User: The target is a DUF2188 domain-containing protein from Enterobacterales: MAKPLKKFTVVLNTDRGYYDFQVKAKDHHDAQIAAKENFGHGECDDEDWNASTAVVIVGWPEIWMGD

The starting design is an antibody Fv: VH: QVQLVQSGAEVKKPGASVKVSCKASGYTFTHHKLNWMRQAPGQGLEWMGWIKEYKSKPTYADKFQGRVTFTLDTSISTAYMELSRLRSDDTAVYYCARLHPYSSSQNKSYWGQGTLVTVSS VL: DVVMTQSPLSLPVTLGQPASISCRSSQSVQLSKYIDYLHWYLQKPGQSPQLLIYLADNRESGVPDRFSGSGSGTDFTLKISRVEAEDVGVYYCMQSLKPPYTFGQGTKLEIK

A model of the two together, with the target as the first chain:
């Protein structure tokens, strides 16, 4: 039986700065995959990019990130 | 706050060209792609393409390739859409828009107010 | 091109009752298994389109929680739990997976 999707907030440290993504996935590993897809496709328009996961938060809390 | 303000309505004859402006404020203009859509009277929305930073080539929908040109003037935060060889079926409201805020820190979309272009003989 | 097909095209609804709009794409709008590049817009009479739902089920800031999106792959639904007078307008689904970005034909919601 497939696990229900859970809410995660993934903070990525990227070559274009820090980004946060609210995603739904079965676990935190897949949440990171979904966030990187959003960054690559959505923000980078499939141009070359680099990103690493800084933190994965359970849920969709309101967060503030400094610049 | 983010705003997209478009130039005023235009009336053109078949065969002419029209250039619609879209002035952006409240965000870093060169960091986001700007989409152009149109909507013929009583009809649905049609995507025409997008442009971002002057170093990137615009993307045009095939239907408009060869007739439309998108340009940016970053010094005044203004985008332009020029459509040439106008026909009566080009009569529409033309919109510029910032679409798809995928990240939660940039999770709003913004649309210009629209520019009516009427093509009549 | 990805063809987006909405139903119904005309939706008369009694005030305070639920409404449901269907959108089907000719191809999957997923890049991977987790994200559907499918969005819902409302165009109120005389206004520019406004985003309601992005990435299938995420509400845009300021959109009332009576609006919800669901679905995956090729089949999507927008629901309004209780229709209010301000909800009148034309609803569009739209895909942004691959150019040309394409819209559904629109669903005109009216209070009967």
């Amino acid at each position: 039986m497939a696990k229900p999707l859970k809410k995660f907030t993934v903070v990525l440290n990227t070559d274009r700065g820090y980004y946060d993504f609210q995603v739904k996935a079965k676990d935190h590993h897949d949440a990171q995959i979904a966030a990187k897809e959003n960054f690559g496709h959505g923000e980078c328009d499939d141009e070359d990019w680099n990103a690493s996961t800084a933190v994965v938060i359970v849920g969709w809390p309101e967060i503030w990130m400094g610049d | 706050q983010v705003q997209l303000v478009q130039s005023g309505a235009e009336v053109k004859k078949p065969g002419a060209s029209v250039k619609v402006s879209c002035k952006a404020s409240g965000y870093t203009f060169t960091h986001h792609k700007l989409n152009w859509m149109r909507q013929a009277p009583g009809q649905g929305l049609e995507w025409m393409g997008w442009i971002k930073e002057y170093k990137s080539k615009p993307t045009y929908a095939d239907k408009f390739q060869g007739r439309v040109t998108f340009t940016l003037d970053t010094s005044i935060s203004t985008a332009y859409m020029e459509l040439s060889r106008l026909r009566s079926d080009d009569t529409a409201v033309y919109y510029c828009a910032r679409l798809h805020p995928y990240s939660s820190s940039q999770n709003k979309s913004y649309w210009g107010q629209g520019t009516l272009v009427t093509v009549s003989s | 091109d990805v063809v987006m097909t909405q139903s119904p095209l005309s939706l008369p609804v009694t005030l305070g009752q639920p409404a449901s709009i269907s959108c089907r794409s000719s191809q999957s709008v997923q890049l991977s298994k987790y994200i559907d590049y499918l969005h819902w817009y409302l165009q109120k009479p005389g206004q520019s389109p406004q985003l309601l739902i992005y990435l299938a089920d995420n509400r845009e800031s300021g959109v009332p929680d009576r609006f919800s999106g669901s679905g995956s792959g090729t089949d999507f639904t927008l629901k309004i739990s209780r229709v209010e007078a301000e909800d009148v307008g034309v609803y569009y689904c739209m895909q942004s997976l691959k150019p040309p970005y394409t819209f559904g034909q629109g669903t005109k919601l009216e209070i009967k």

What is the site like?

Expert: All structures and binding outcomes here are computed, not measured. Numbering is sequential along each chain; antibody residues carry VH or VL, and the rest belong to the target.

VL lies against a helical face bearing Asp30, Ala34, Glu37, Asn38 and His41. The third VH loop meets a strand around Asp20, while VH Lys33 and VH Lys52 form salt bridges with Asp45.

User: What happens with VH Tyr102 to Asn and VL Tyr37 to Phe?

Expert: The variant underperforms the start in silico. VH Asn102 touches Phe21 instead of Gly42, and VH Ser104 loses its backbone hydrogen bond with Asp20. VL Phe37 still rests on His41, so disturbed strand pairing may be the cost.

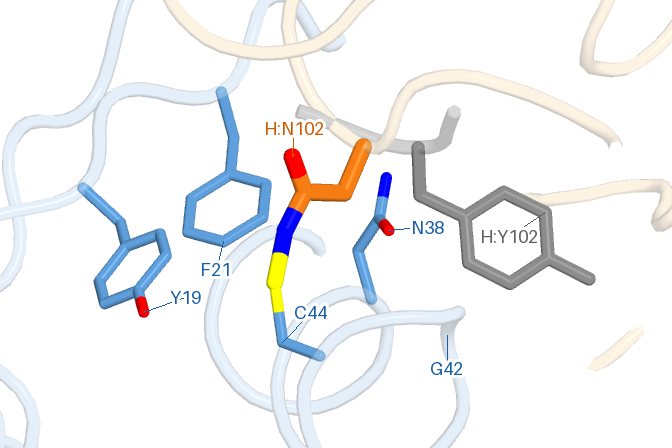
VH Tyr102 to Asn near Phe21 and Gly42, with the old side chain gray, the new one orange and target residues blue. The close-ups each come from a single predicted structure, whose polar contacts are dashed; the text goes by what most predictions agree on, which may be fewer bonds.

User: And VL Tyr34 to Lys with VL Tyr37 to Gln?

Expert: The modelled interface deteriorates. VL Tyr34 covers Ala25, Asp30 and Ala34 and hydrogen-bonds to Asp30, whereas lysine reaches only Leu5. VL Gln37 retains contact with His41.

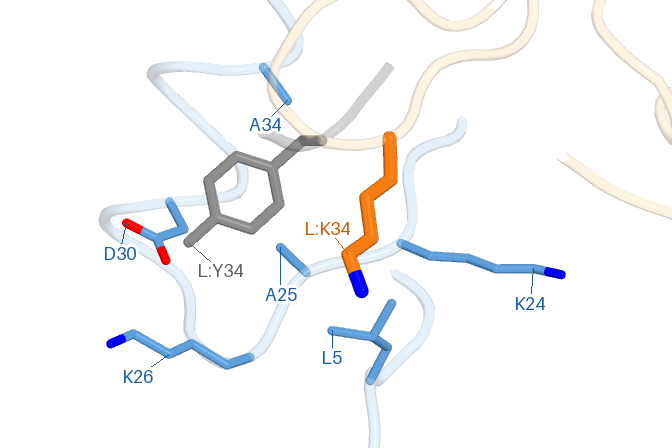
VL Tyr34 to Lys near Leu5, Ala25, Asp30 and Ala34.

User: VL Ile35 to Val with VL Ser96 to Thr?

Expert: This scores below the start. VL Thr96 gains a backbone hydrogen bond to His41, but the shorter VL Val35 leaves Ala34 and only grazes Asn38, probably loosening the fit.

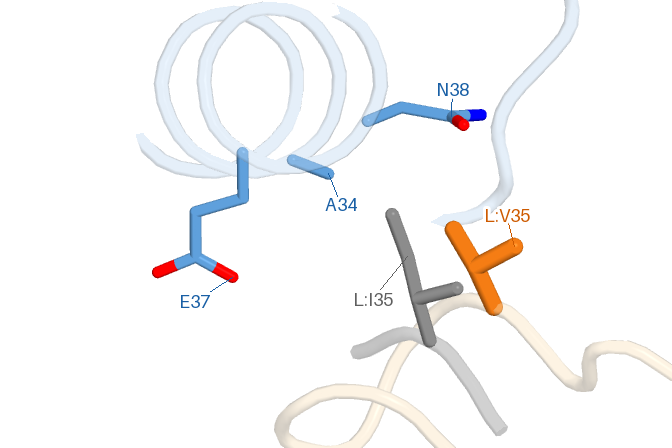
VL Ile35 to Val near Ala34 and Asn38.

User: What about VH Lys52 to Glu and VL Leu31 to Thr?

Expert: The pair is predicted to be damaging. A salt bridge to Asp45 gives way to two neighboring negative charges, which should repel. VL Thr31 keeps Glu37 but loses His41, and its loop loses hydrogen bonds to Asp30 and Glu37.

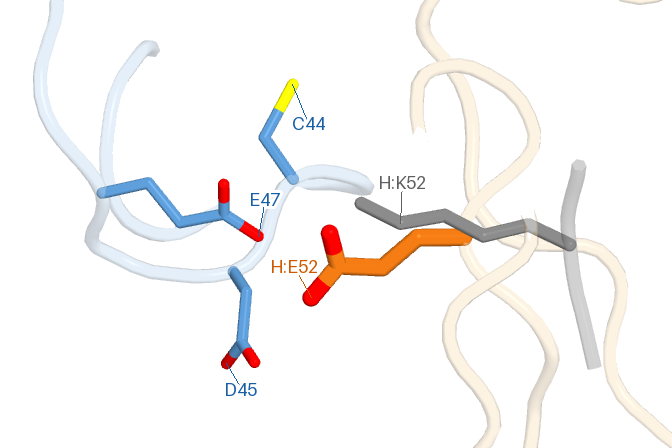
VH Lys52 to Glu near Asp45 and Glu47.

User: VH Lys33 to Asn with VL Ile35 to Arg?

Expert: It comes out behind in the prediction. The new side chains hydrogen-bond to the backbones of Gly42 and Gln22 respectively, apparently too little to repay a lost Asp45 salt bridge and lost packing on Ala34.

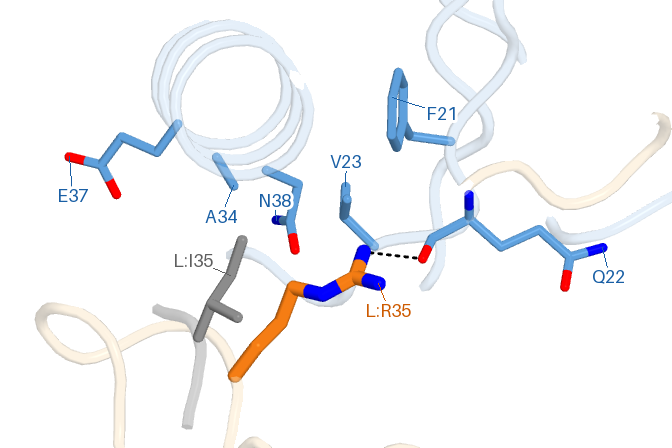
VL Ile35 to Arg near Gln22, Ala34 and Asn38.

User: How does VH Ser104 to Ala fare with VL Ile35 to Val?

Expert: It scores about level with the start, which remains the best design so far. VH Ala104 loses the side-chain hydrogen bond to Asp20 but keeps the backbone one and the Gln22 contact, suggesting the hydroxyl is dispensable. VL Val35 reaches Asn38 but not Ala34.

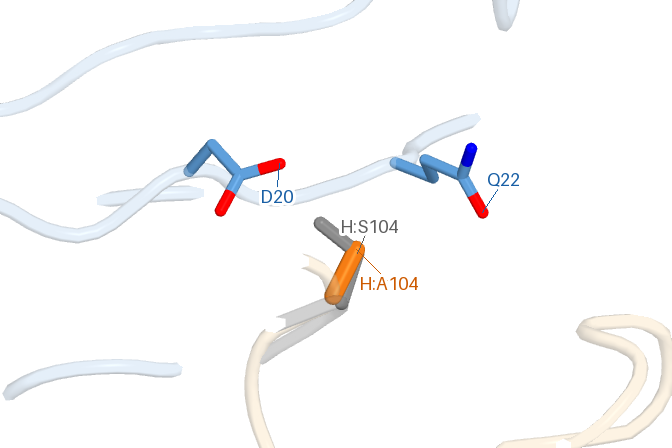
VH Ser104 to Ala near Asp20 and Gln22.

User: VL Leu31 to Tyr and VL Tyr37 to Lys?

Expert: This variant underperforms in silico. VL Lys37 adds a hydrogen bond to His41, but VL Tyr31 loses Glu37 and VL Ile35 comes off Ala34. Poorer helix packing may outweigh the contacts gained elsewhere.

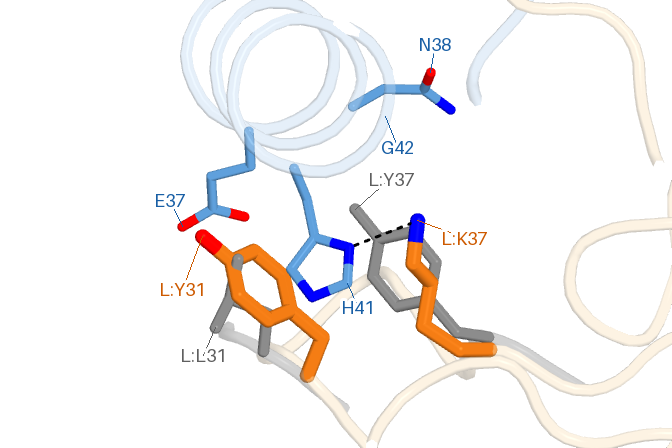
VL Tyr37 to Lys and VL Leu31 to Tyr near Glu37 and His41.

User: What about VH Lys33 to Gly with VL Tyr34 to Lys?

Expert: It scores far below the start. The swaps remove both an Asp45 salt-bridge partner and the ring beside Asp30. No reliable binding pose emerges, so the new contacts are unknown.

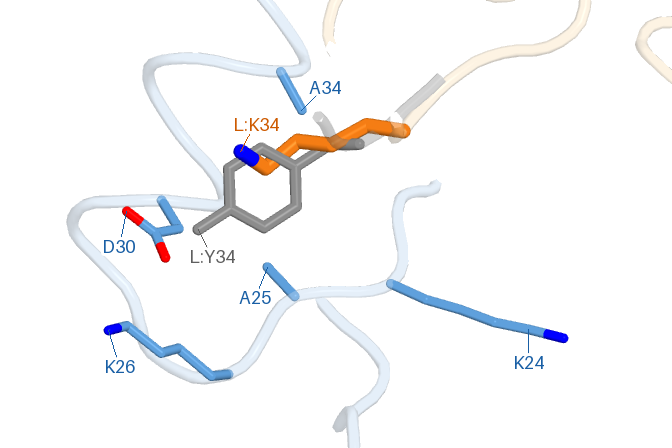
VL Tyr34 to Lys, shown with Ala25, Asp30 and Ala34.

User: VH His31 to Trp with VH Ser104 to Ala?

Expert: This outperforms the start in silico, and both swaps carry forward. VH Ala104 again keeps its backbone bond to Asp20 and its Gln22 contact. Neither residue at VH position 31 touches the target consistently here, so the contacts do not explain the gain.

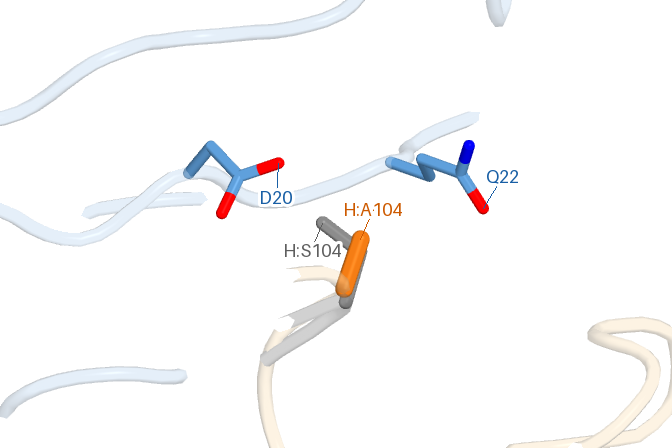
VH Ser104 to Ala beside Asp20 and Gln22.

User: From there, VL Leu31 to His and VL Asn58 to Leu?

Expert: The pair is predicted to be tolerated, with no clear gain, and is not kept. VL Leu58 adds Gln22 to the existing Trp60 contact, while VL His31 keeps Glu37 but loses His41. The effects may cancel.

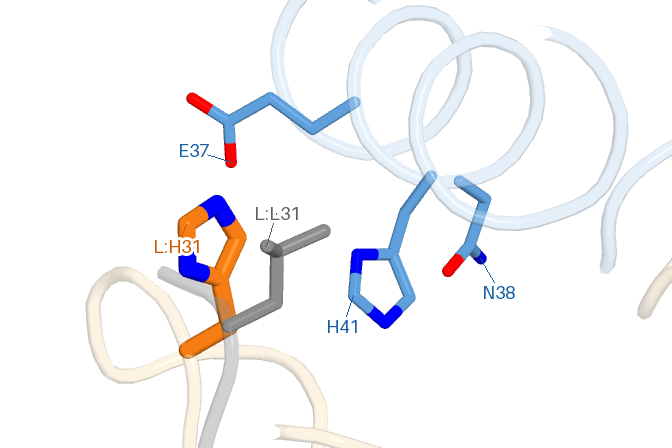
VL Leu31 to His near Glu37 and His41.

User: VH Gln106 to Tyr, VL Asp57 to Glu and VL Asn58 to Leu?

Expert: The modelled interface improves, and all three swaps are kept. VH Tyr106 lies against Tyr19, where glutamine only brushed Glu43. The longer VL Glu57 preserves the Lys24 salt bridge and reaches Trp60, while VL Leu58 again spans Gln22 and Trp60. Broader packing plausibly helps, though no single swap can be credited.

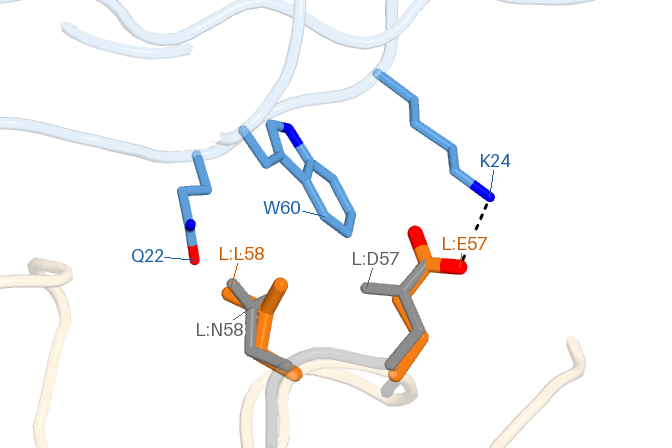
VL Asp57 to Glu and VL Asn58 to Leu near Gln22, Lys24 and Trp60.

User: And VH Tyr106 to Ile with VL Tyr34 to Phe?

Expert: That scores below the best design so far. VH Ile106 keeps Tyr19 and adds Met65, but VL Phe34, lacking a hydroxyl, loses the Asp30 hydrogen bond, along with Leu5 and Ala25. The salt bridge from VH Lys52 to Asp45 also disappears.

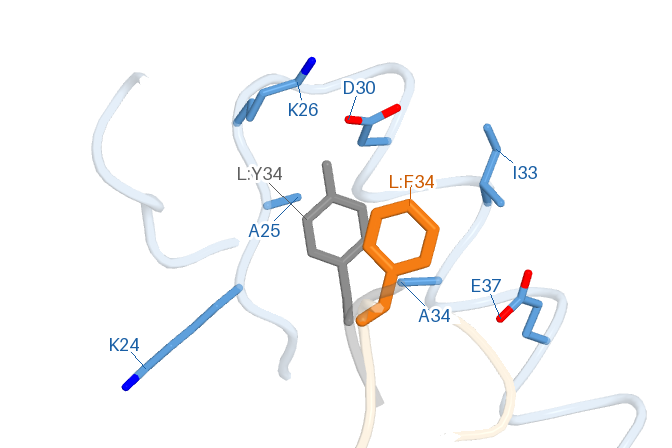
VL Tyr34 to Phe near Asp30, Ile33 and Ala34.

User: VH Tyr54 to Leu with VH Ser105 to Glu?

Expert: The modelled interface deteriorates sharply. VH Ser105 hydrogen-bonds to Asp20, whereas glutamate puts a probably repulsive charge beside it. VH Leu54 also gives up the tyrosine's contact with Glu47.

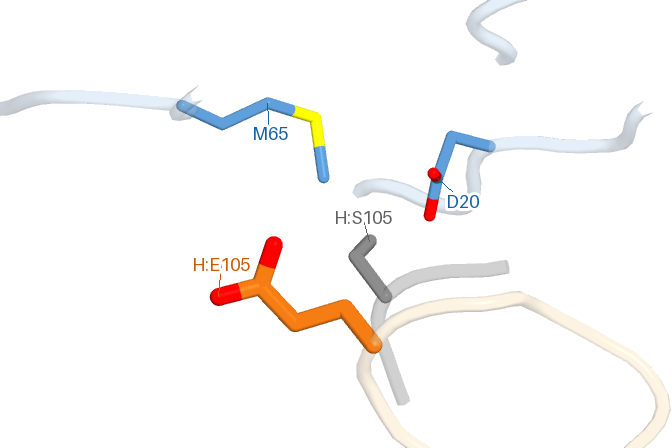
VH Ser105 to Glu near Asp20 and Met65.

User: What about VH Ala104 to Thr and VL Ile35 to Val?

Expert: They come out behind in the prediction. VH Thr104 makes the same contacts as alanine, while VL Val35 loses Val23 and only skims Ala34. Lost packing may contribute, although valine is tolerated in one earlier pairing.

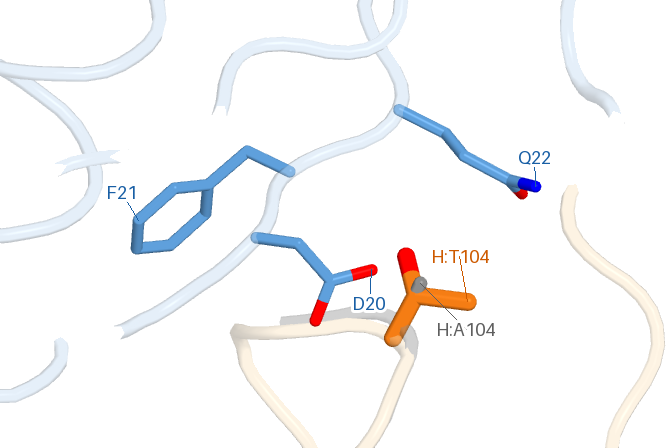
VH Ala104 to Thr near Asp20 and Gln22.

User: VH Tyr106 to Gly, VH Asn107 to Tyr and VL Tyr34 to Arg?

Expert: Together they are predicted to be strongly damaging. VH Gly106 abandons Tyr19, and VH Tyr107 finds no stable partner. VL Arg34 forms salt bridges with Asp30 and Glu37 but loses Leu5 and Ala25, so added charge pairing seems unable to replace the two rings.

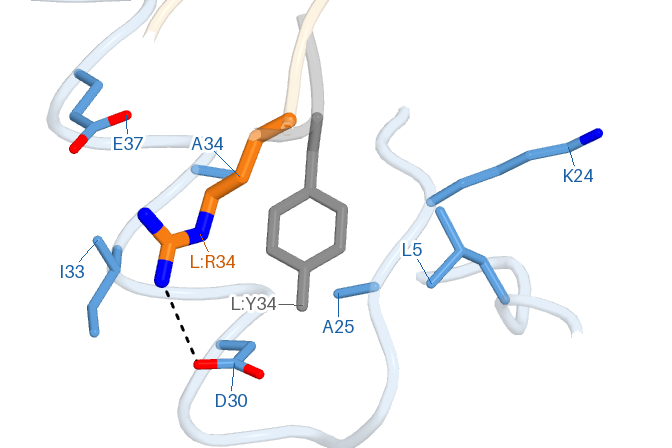
VL Tyr34 to Arg near Asp30 and Glu37.

User: VH Ser103 to Arg with VL Tyr37 to Asn?

Expert: The variant underperforms in silico. VH Arg103 trades contact with Phe21 for an Asp20 salt bridge. The smaller VL Asn37 loses the tyrosine's hydrogen bond to Asn38 and scarcely reaches His41, which may cost more than the bridge returns.

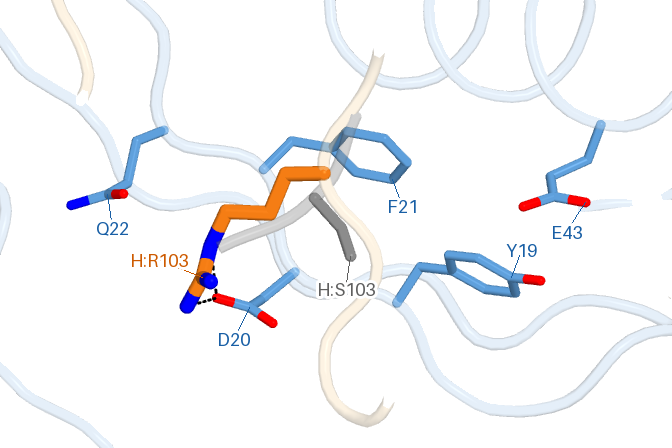
VH Ser103 to Arg near Asp20 and Phe21.

User: And VH Tyr54 to Arg with VL Leu97 to Val?

Expert: This comes out ahead in the prediction, and both swaps stay. VL Val97 makes a backbone hydrogen bond to His41 in place of leucine's packing. VH Arg54 loses Glu47 and sits near the similarly charged Arg16, which does not explain a gain. The benefit may be indirect, as VH His32, VH Lys52 and VH Lys55 gain contacts with Glu43, Glu47 and Asp46 respectively.

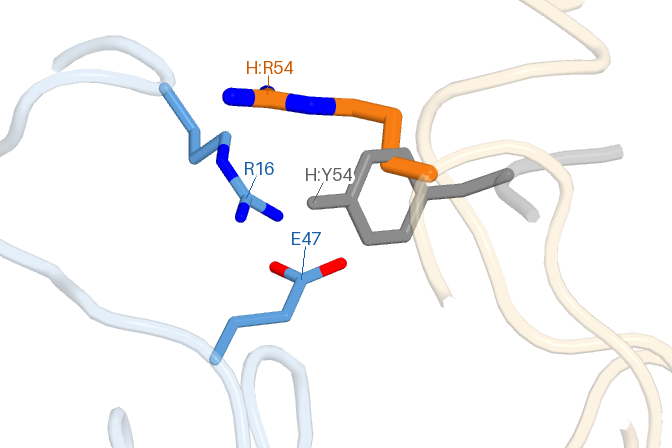
VH Tyr54 to Arg near Arg16 and Glu47.

User: Which design is best overall?

Expert: That latest variant, which scores far above the start and has a confidently predicted interface: VH: QVQLVQSGAEVKKPGASVKVSCKASGYTFTWHKLNWMRQAPGQGLEWMGWIKERKSKPTYADKFQGRVTFTLDTSISTAYMELSRLRSDDTAVYYCARLHPYSASYNKSYWGQGTLVTVSS VL: DVVMTQSPLSLPVTLGQPASISCRSSQSVQLSKYIDYLHWYLQKPGQSPQLLIYLAELRESGVPDRFSGSGSGTDFTLKISRVEAEDVGVYYCMQSVKPPYTFGQGTKLEIK

Its new residues are VH Trp31, VH Arg54, VH Ala104, VH Tyr106, VL Glu57, VL Leu58 and VL Val97.

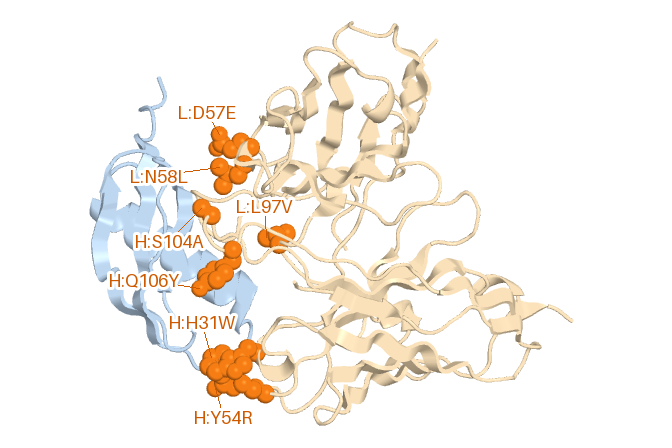
The final complex, with the target pale blue, the binder pale orange and side chains that differ from the start as orange spheres.

User: What does this target want from a binder?

Expert: Every variant combines swaps, so single-position preferences are inferences. On the helical face, the predictions favor tyrosines that both pack and hydrogen-bond: VL Tyr34 at Asp30, and VL Tyr37 at Asn38 and His41. VL Leu31 and VL Ile35 supply nonpolar bulk alongside.

Along the strand, they favor small residues at VH positions 103 to 105, hydrogen-bonded to Asp20, followed by a ring at VH position 106 against Tyr19. An acid at VL position 57 pairs with Lys24, and VL Leu58 covers Gln22 and Trp60. The acidic loop from Asp45 to Glu47 suits lysines at VH positions 33, 52 and 55.

The predictions disfavor negative charge beside Asp20 or Asp45, removing the lysines that face Asp45, and replacing either of those VL tyrosines, even when a new salt bridge results.